Tuning an antibody against a plasmid stabilization protein

The target is a plasmid stabilization system protein from Actinomycetota. The binding site is a largely helical surface, bordered by a strand and a loop, that mixes hydrophobic and charged side chains.

Target sequence: MSRVELARRARKEIIDLDWPLSDAVVEALGLLKREPEAGRLLRGRLRGLWSLRVGTYRIIYQLDNDERVVRVLAVRHRSIASTTDPR

Starting antibody Fv: VH: QVQLQQSGPRLVRPSQTLSLTCAISGDSITNSRAAWSWIRQSPSRGLEWLGRTFYLYEWNNYYAVSVKSRITVNPDTSRNQFTLQLNSVTPEDTALYYCAREGHLGSGEGIADYWGQGTLVTVSS VL: QSALTQPASVSGSPGQSITISCTGTSSDSLRDKYVSWYQQHPDKAPKVLLYDDSKRPSGVSSRFSGSKSGNTASLTISGLQAEDQADYHCSSFSKTTGSVFGGGTKLTVL

Here is the predicted structure of the unmutated complex.
């Protein structure tokens, strides 16, 4: 089981979400603890990052398999999820 | 069953620090679906929200503007409790103090669904 | 001064319906916020009656209903009973600034 860490931006984005999306995102973080590769590996500009779909939003994260850490970088609406590199 | 049990002194002198403790049973202070708050009540001001703490992979604190310069809410995970510290008290801080559990990141967000028994704190010389 | 405006008192006879209003102020509008209602009997902590404007928690009688129109929320109590005699507080919530409360309404059952 992996440890989930939230970048400062991602934590603020989650806190600011309205229900029911906030609830769904918190549940998805729990899934990432058990299944870090549940998302989709990204290509192109965001190569090396992962994306997990939650409704109209995307959880953008890194995997550190050596430390068994899921590092959540952003929680973004699907329309802007790939527009900037959150690293 | 979630229960909140308050403790702390009932008399505090002006300019000193008011300190209260709220012990939680039936839930964890690190429950990410809850926030842990302090609310006070006086005849002149009614119910007044003071601040909250909650855990979302890290501790987060939010305080009412009216007391932000004087308040600290501290979680204690080892004892499953949280404290209120209100510095530099005056007689206007005399009130019935409650701790509460609020909904967080779900339906009913910000709603205090469980309350402590209340502690009447008098600020007087 | 309370952030939300409520009448100081209301009264009604058993079996009647009454409505308690809660109006936002210029600094604390209710137009884009959910409103909750608390019942408080003497010497007891408040208890949630309604949340998200009109939803009832489990165990709260359907005699309690709520609505919001524009900047005013309303709590309606139908079929008044003696045990409804209590103080009633409205509240709204902001994720960044916390909760604000109305000044409270004392309901007397005649």
């Amino acid at each position: 089981m992996s440890r989930v860490e939230l970048a400062r931006r991602a934590r603020k984005e989650i806190i600011d979400l309205d229900w029911p999306l906030s609830d769904a995102v918190v549940e998805a973080l729990g899934l990432l603890k058990r299944e870090p590769e549940a998302g989709r590996l990204l290509r192109g500009r965001l190569r090396g990052l992962w994306s997990l779909r939650v409704g109209t939003y995307r959880i953008i994260y890194q995997l550190d398999n050596d430390e068994r850490v899921v590092r959540v970088l952003a929680v973004r609406h699907r329309s802007i999820a790939s527009t900037t590199d959150p690293r | 069953q979630v229960q909140l049990q308050q403790s702390g002194p009932r008399l505090v002198r002006p300019s000193q620090t008011l300190s209260l403790t709220c012990a939680i049973s039936g839930d964890s202070i690190t429950n990410s679906r809850a926030a842990w708050s302090w609310i006070r009540q006086s005849p002149s001001r009614g119910l007044e929200w003071l601040g909250r703490t909650f855990y979302l992979y890290e501790w987060n604190n939010y305080y009412a503007v009216s007391v932000k310069s004087r308040i600290t809410v501290n979680p204690d995970t080892s004892r499953n409790q949280f404290t209120l510290q209100l510095n530099s008290v005056t007689p206007e801080d005399t009130a019935l103090y409650y701790c509460a559990r609020e909904g967080h990141l779900g339906s009913g967000e910000g709603i205090a669904d469980y309350w402590g028994q209340g502690t009447l704190v008098t600020v007087s010389s | 001064q309370s952030a939300l405006t409520q009448p100081a008192s209301v009264s009604g006879s058993p079996g009647q319906s009454i409505t308690i209003s809660c109006t936002g102020t210029s600094s604390d509008s209710l137009r884009d916020k959910y409103v909750s209602w608390y019942q408080q009997h003497p010497d007891k902590a408040p208890k949630v009656l309604l949340y998200d404007d009109s939803k009832r928690p489990s165990g709260v009688s359907s005699r309690f209903s709520g609505s919001k129109s524009g900047n005013t929320a309303s709590l309606t109590i139908s079929g008044l009973q003696a045990e409804d005699q209590a103080d009633y507080h409205c509240s709204s919530f902001s994720k960044t600034t916390g909760s604000v409360f109305g000044g409270g309404t004392k309901l007397t059952v005649l």

Binder residues are marked HC (heavy chain) or LC (light chain), and unmarked residues belong to the target. Numbering runs sequentially along each chain. All structures and binding effects here are computed estimates that only experiments could confirm.

At the start, HC Phe54, HC Leu56 and HC Tyr57 in CDR-H2 and HC Leu105 in CDR-H3 cover a patch formed by target Val4, Leu6, Ile14, Ile15, Val26 and Leu29. Each variant is built on the best design so far, the incumbent, and compared with it.

Does HC F54M + HC Y57A + LC K95M bind more tightly than the starting design?

Prediction: No, binding is weaker. Originally, HC Phe54 rests on Ile15, HC Tyr57 covers Val4, Leu6 and Leu29, and LC Lys95 hydrogen-bonds to the backbone of Ile15 and Leu17. The swaps remove the rings and the amine behind these contacts, but no reliable pose emerges to show which loss matters.

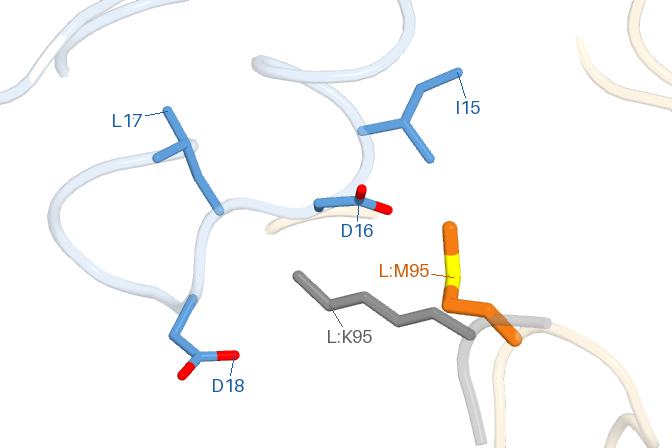
LC K95M, overlaid on the earlier pose near Ile15 and Leu17, with the old side chain gray, the new one orange and target residues blue. The close-ups each come from a single predicted structure, whose polar contacts are dashed; the discussion ignores those that don't recur across predictions.

Is HC F54E + HC Y57M + HC E58Q a poorer binder than the incumbent?

Prediction: Yes, a poorer binder. Its placement is uncertain, but glutamine cannot keep the salt bridge from HC Glu58 to Arg11, and a charged HC Glu54 probably suits hydrophobic Ile15 badly.

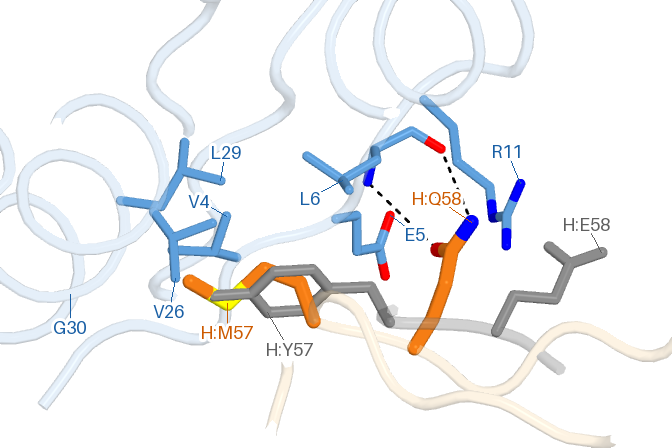
HC Y57M + HC E58Q beside Val4, Leu6, Arg11 and Leu29.

Should HC N60D + HC H104Y + HC G108R be avoided?

Prediction: No, it greatly boosts binding and becomes the incumbent. In CDR-H2, the hydrogen bond from HC Asn60 to Arg11 becomes a salt bridge, as aspartate adds negative charge with little change in shape. Backbone hydrogen bonds from HC Leu56 and HC Glu58 to Arg11 also appear. In CDR-H3, HC Tyr104 only grazes Ile15 and HC Arg108 makes no lasting contact. The salt bridge is the likeliest explanation, though no swap is tested alone.

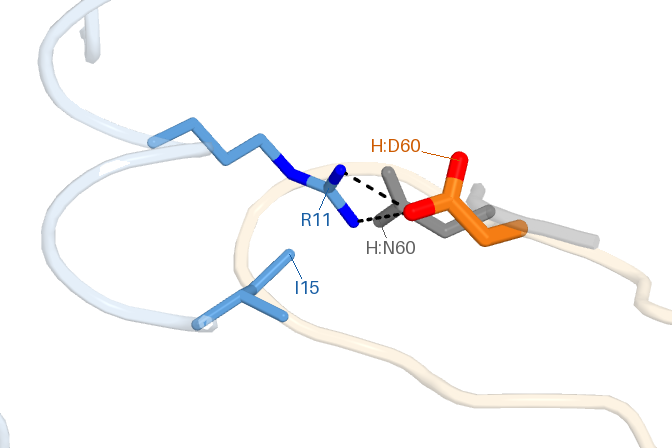
HC N60D beside Arg11 and Ile15.

Does HC A35S + HC Y57F + HC D60N bind more tightly than the incumbent?

Prediction: No, binding is far weaker, with no dependable pose. HC Ala35 has no steady contact to lose, while HC Tyr57 gives up its hydroxyl and HC Asp60 its charge. Losing the salt bridge to Arg11 is a plausible cause.

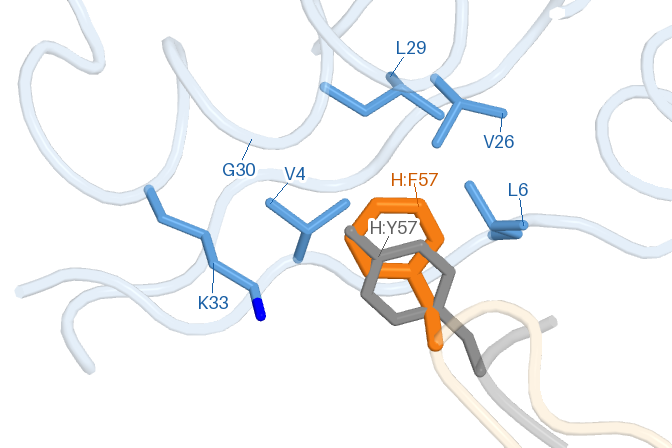
HC Y57F among Val4, Leu6, Leu29 and Lys33.

Is HC R33L + HC L105M + LC K95I a poorer binder than the incumbent?

Prediction: Yes, much poorer. In the incumbent, HC Arg33 of CDR-H1 forms salt bridges with Asp23 and Glu27, HC Leu105 lies against Ile15, Ser22 and Val26, and LC Lys95 of CDR-L3 bonds to the target backbone. The new pose is unresolved, but hydrocarbon side chains cannot replace the polar contacts of arginine and lysine.

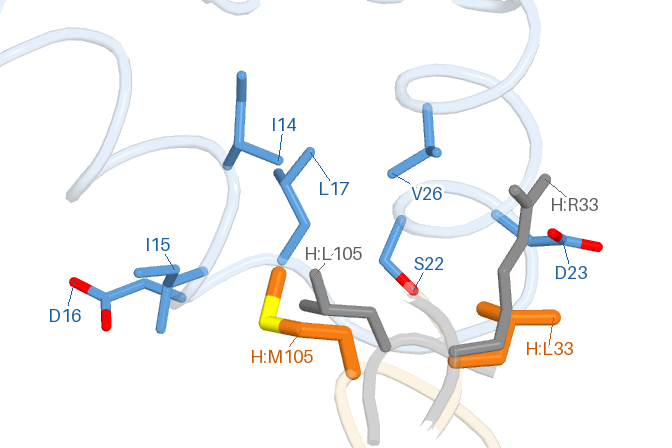
HC R33L + HC L105M, overlaid on the earlier pose near Ile15, Asp23 and Val26.

Should HC S32V + HC L56S be avoided?

Prediction: Yes, binding drops sharply, and the variant cannot be placed reliably. HC Ser32 only brushes Val26, whereas HC Leu56 nestles against Leu6, Arg11 and Ile14. A small, polar serine probably leaves that mostly greasy spot unfilled.

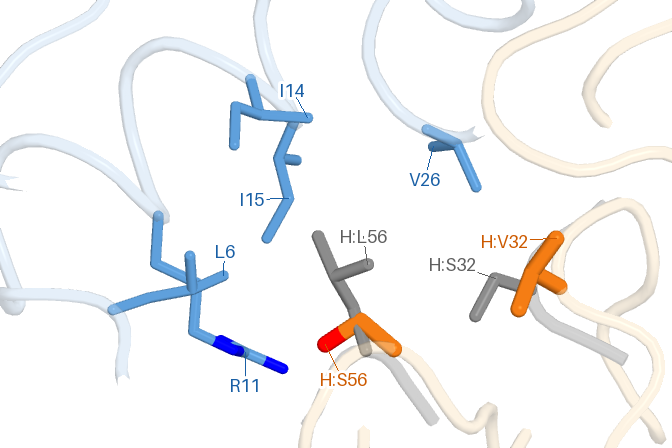
HC S32V + HC L56S, overlaid on the earlier pose near Leu6, Ile14 and Val26.

Does HC W59Y + HC D60T + HC L105K bind more tightly than the incumbent?

Prediction: No, binding is much weaker, and the pose is uncertain. HC Trp59 hardly reaches Arg11, so the other swaps are likelier causes: threonine forfeits the salt bridge to Arg11, and lysine would bring a charge against Ile15 and Val26.

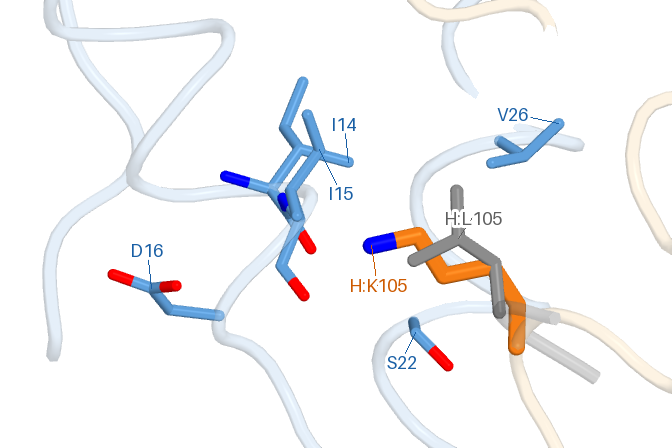
HC L105K, overlaid on the earlier pose near Ile15, Ser22 and Val26.

Is HC E58S + HC D60E + HC L105G a poorer binder than the incumbent?

Prediction: Yes, far poorer. Glycine removes the side chain that meets Ile15 and Val26, and the other swaps alter partners of Arg11. HC Glu60 keeps the charge and may be too long, but without a trustworthy pose this is conjecture.

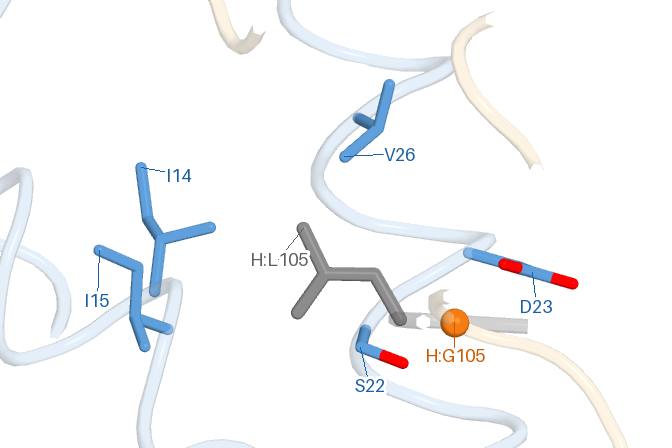
HC L105G beside Ile15, Ser22, Asp23 and Val26.

Should HC L56F + HC L105S + HC S107L be avoided?

Prediction: Not necessarily; it is about neutral, and the incumbent stays. HC Ser105 keeps only a faint touch on Asp23, and HC Leu107 loses the serine's contact with Trp19. However, HC Phe56 extends to Ile15 and Val26, which HC Leu105 covers in the incumbent, so the larger ring may compensate.

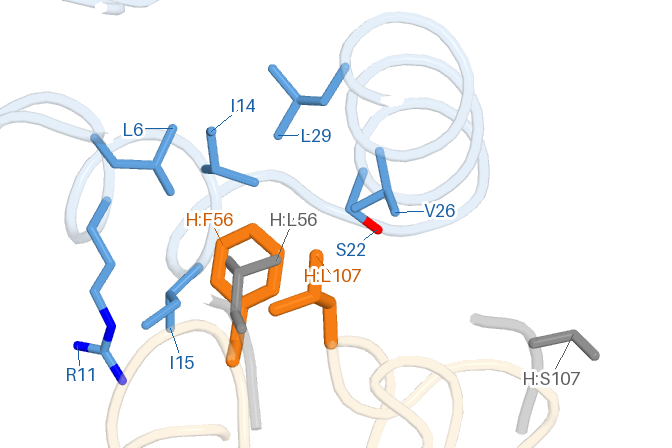
HC L56F + HC S107L with Leu6, Ile14, Ile15, Ser22 and Val26.

Does HC L56Y + HC G106L + HC S107F bind more tightly than the incumbent?

Prediction: No, binding is far weaker, with no clear pose. Tyrosine would bring a hydroxyl toward Leu6 and Ile14, and bulky replacements for HC Gly106 and HC Ser107 may crowd Trp19 or distort CDR-H3.

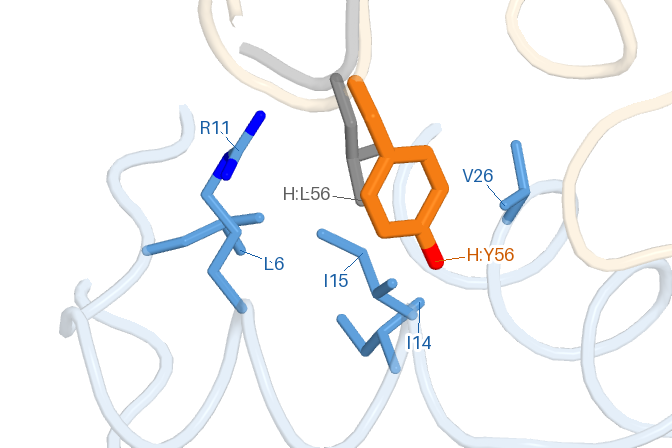
HC L56Y, overlaid on the earlier pose near Leu6, Arg11 and Ile14.

Is HC S32M + HC Y57L + HC L105F a poorer binder than the incumbent?

Prediction: No, it is a better binder, and all three swaps carry forward. HC Met32 settles on Val26, which serine only skims. HC Phe105 adds Ile14 to the leucine's packing, though the backbone hydrogen bonds to Ser22 and Asp23 drop out. HC Leu57 keeps Val4 and Leu6 but releases Leu29 and Lys33, while HC Ser107 trades Trp19 for hydrogen bonding to Asp18. Fuller hydrophobic coverage around Ile14 and Val26 may outweigh the losses.

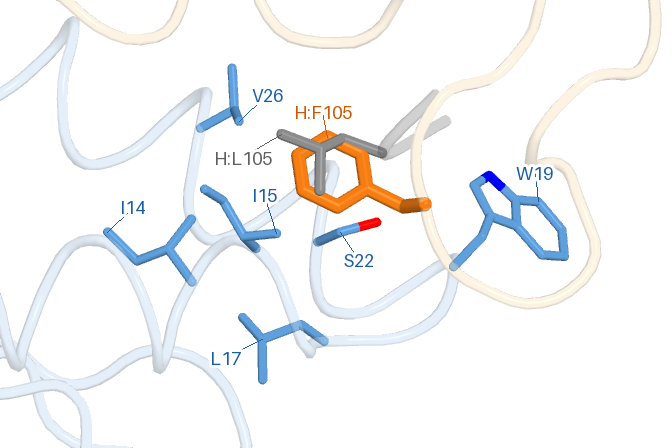
HC L105F among Ile14, Ile15, Ser22 and Val26.

Should HC I111A + LC T96S be avoided?

Prediction: No, it boosts binding and becomes the incumbent. HC position 111 makes no steady contact before or after, and LC Ser96 merely brushes Asp16, so direct contacts do not explain the gain. The loops may settle differently: HC Arg33 regains a salt bridge to Glu27, HC Phe54 returns to Ile15, and the HC Phe105 backbone bonds to Ser22, although some packing is lost.

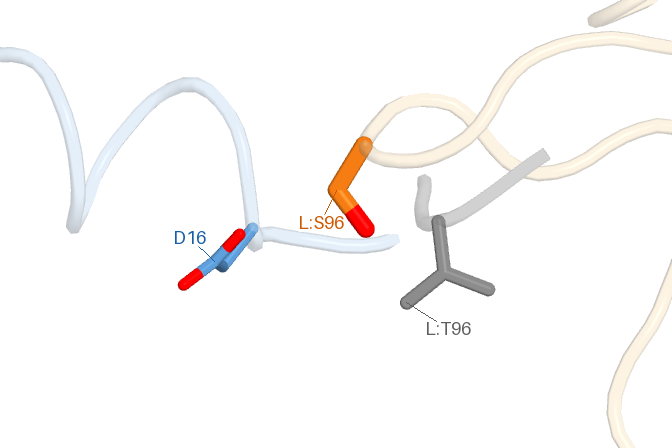
LC T96S beside Asp16, with the old binder overlaid on the new pose.

Does HC R33G + LC Y34N bind more tightly than the incumbent?

Prediction: No, binding is much weaker. Glycine loses the salt bridges to Asp23 and Glu27, the hydrogen bond to the Asp23 backbone and the packing on Val26. CDR-H3 sheds contacts too. LC Tyr34 has only glancing contact with Asp18 and Trp19 to lose, so the arginine probably matters more.

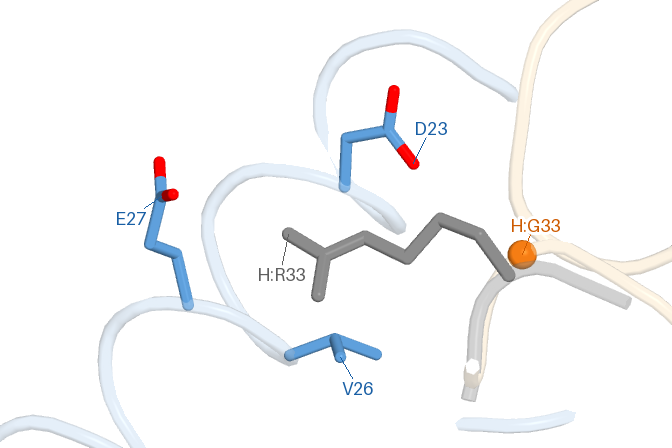
HC R33G beside Asp23, Val26 and Glu27.

Is HC R33K + HC R108G a poorer binder than the incumbent?

Prediction: Yes, far poorer. HC Lys33 keeps the salt bridges but lacks the hydrogen bond to the Asp23 backbone, and HC Glu109 leaves Trp19. These modest changes do not fully explain the drop. Arginine's broad hydrogen-bonding tip may matter at HC position 33, or HC Arg108 may help indirectly, through loop shape or overall charge.

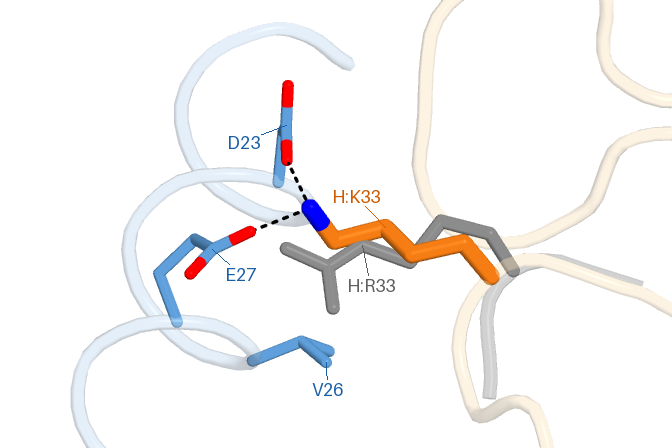
HC R33K beside Asp23, Val26 and Glu27.

Should HC L56F + HC W59I + LC S96N be avoided?

Prediction: Yes, binding drops steeply. HC Phe56 adds Ile15 and Leu29 to its contacts and HC Glu58 gains a salt bridge to Arg11, while HC Ile59 and LC Asn96 stay marginal. Yet HC Phe54 leaves Ile15, and HC Phe105 loses its backbone hydrogen bonds. Since HC L56F is tolerated in the variant with HC Ser105, large rings at both positions may compete for room.

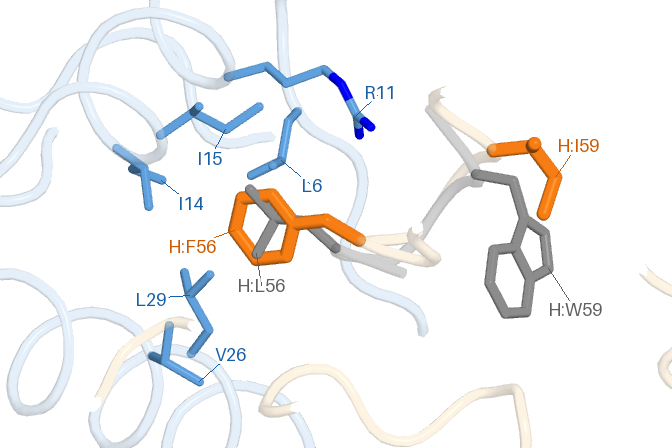
HC L56F + HC W59I near Leu6, Arg11, Ile15 and Leu29.

Does HC E58R + HC E109P bind more tightly than the incumbent?

Prediction: No, binding is weaker. HC Arg58 puts a positive charge next to Arg11, which probably repels it. Proline loses the hydrogen bond from HC Glu109 to Ser22 and most of its contact with Trp19. Either swap could be responsible.

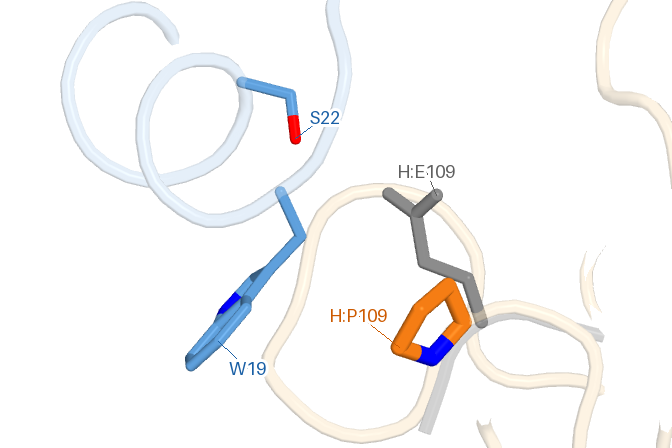
HC E109P beside Trp19 and Ser22.

The best design overall carries HC S32M + HC Y57L + HC N60D + HC H104Y + HC L105F + HC G108R + HC I111A + LC T96S and is predicted to bind far better than the start, with a confidently modelled interface.

Final sequence: VH: QVQLQQSGPRLVRPSQTLSLTCAISGDSITNMRAAWSWIRQSPSRGLEWLGRTFYLLEWDNYYAVSVKSRITVNPDTSRNQFTLQLNSVTPEDTALYYCAREGYFGSREGAADYWGQGTLVTVSS VL: QSALTQPASVSGSPGQSITISCTGTSSDSLRDKYVSWYQQHPDKAPKVLLYDDSKRPSGVSSRFSGSKSGNTASLTISGLQAEDQADYHCSSFSKSTGSVFGGGTKLTVL

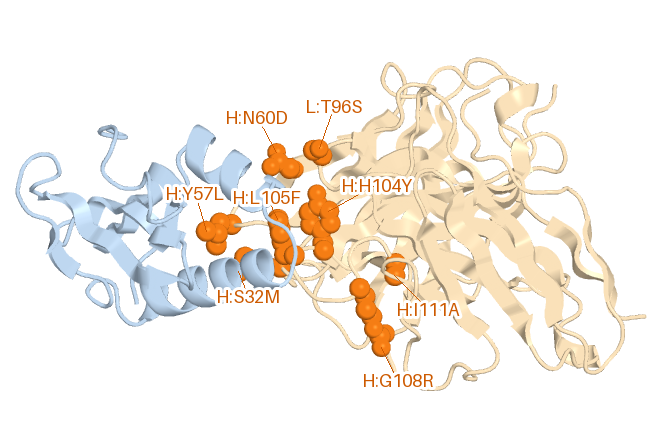
The whole final complex, with the target pale blue, the binder pale orange and side chains that differ from the start as orange spheres.

Against this target, the predictions favor a hydrophobic center flanked by matching charges. HC Phe54, HC Leu56 and HC Phe105 cover Leu6, Ile14, Ile15 and Val26, with HC Met32 also on Val26 and HC Leu57 reaching Val4. The flanks favor a short acid, HC Asp60, against Arg11, and an arginine, HC Arg33, against Asp23 and Glu27. At the rim, LC Lys95 donates hydrogen bonds to the target backbone, while small HC Ser107 and polar HC Glu109 meet Trp19. HC Arg108, HC Ala111 and LC Ser96 are worth keeping despite little or no direct contact.

The predictions disfavor replacing HC Arg33 or HC Asp60, even conservatively, putting positive charge beside Arg11 or any charge in the hydrophobic center, pairing large rings at HC positions 56 and 105, and adding bulk at both HC positions 106 and 107. Because every variant combines swaps, each of these preferences remains an inference.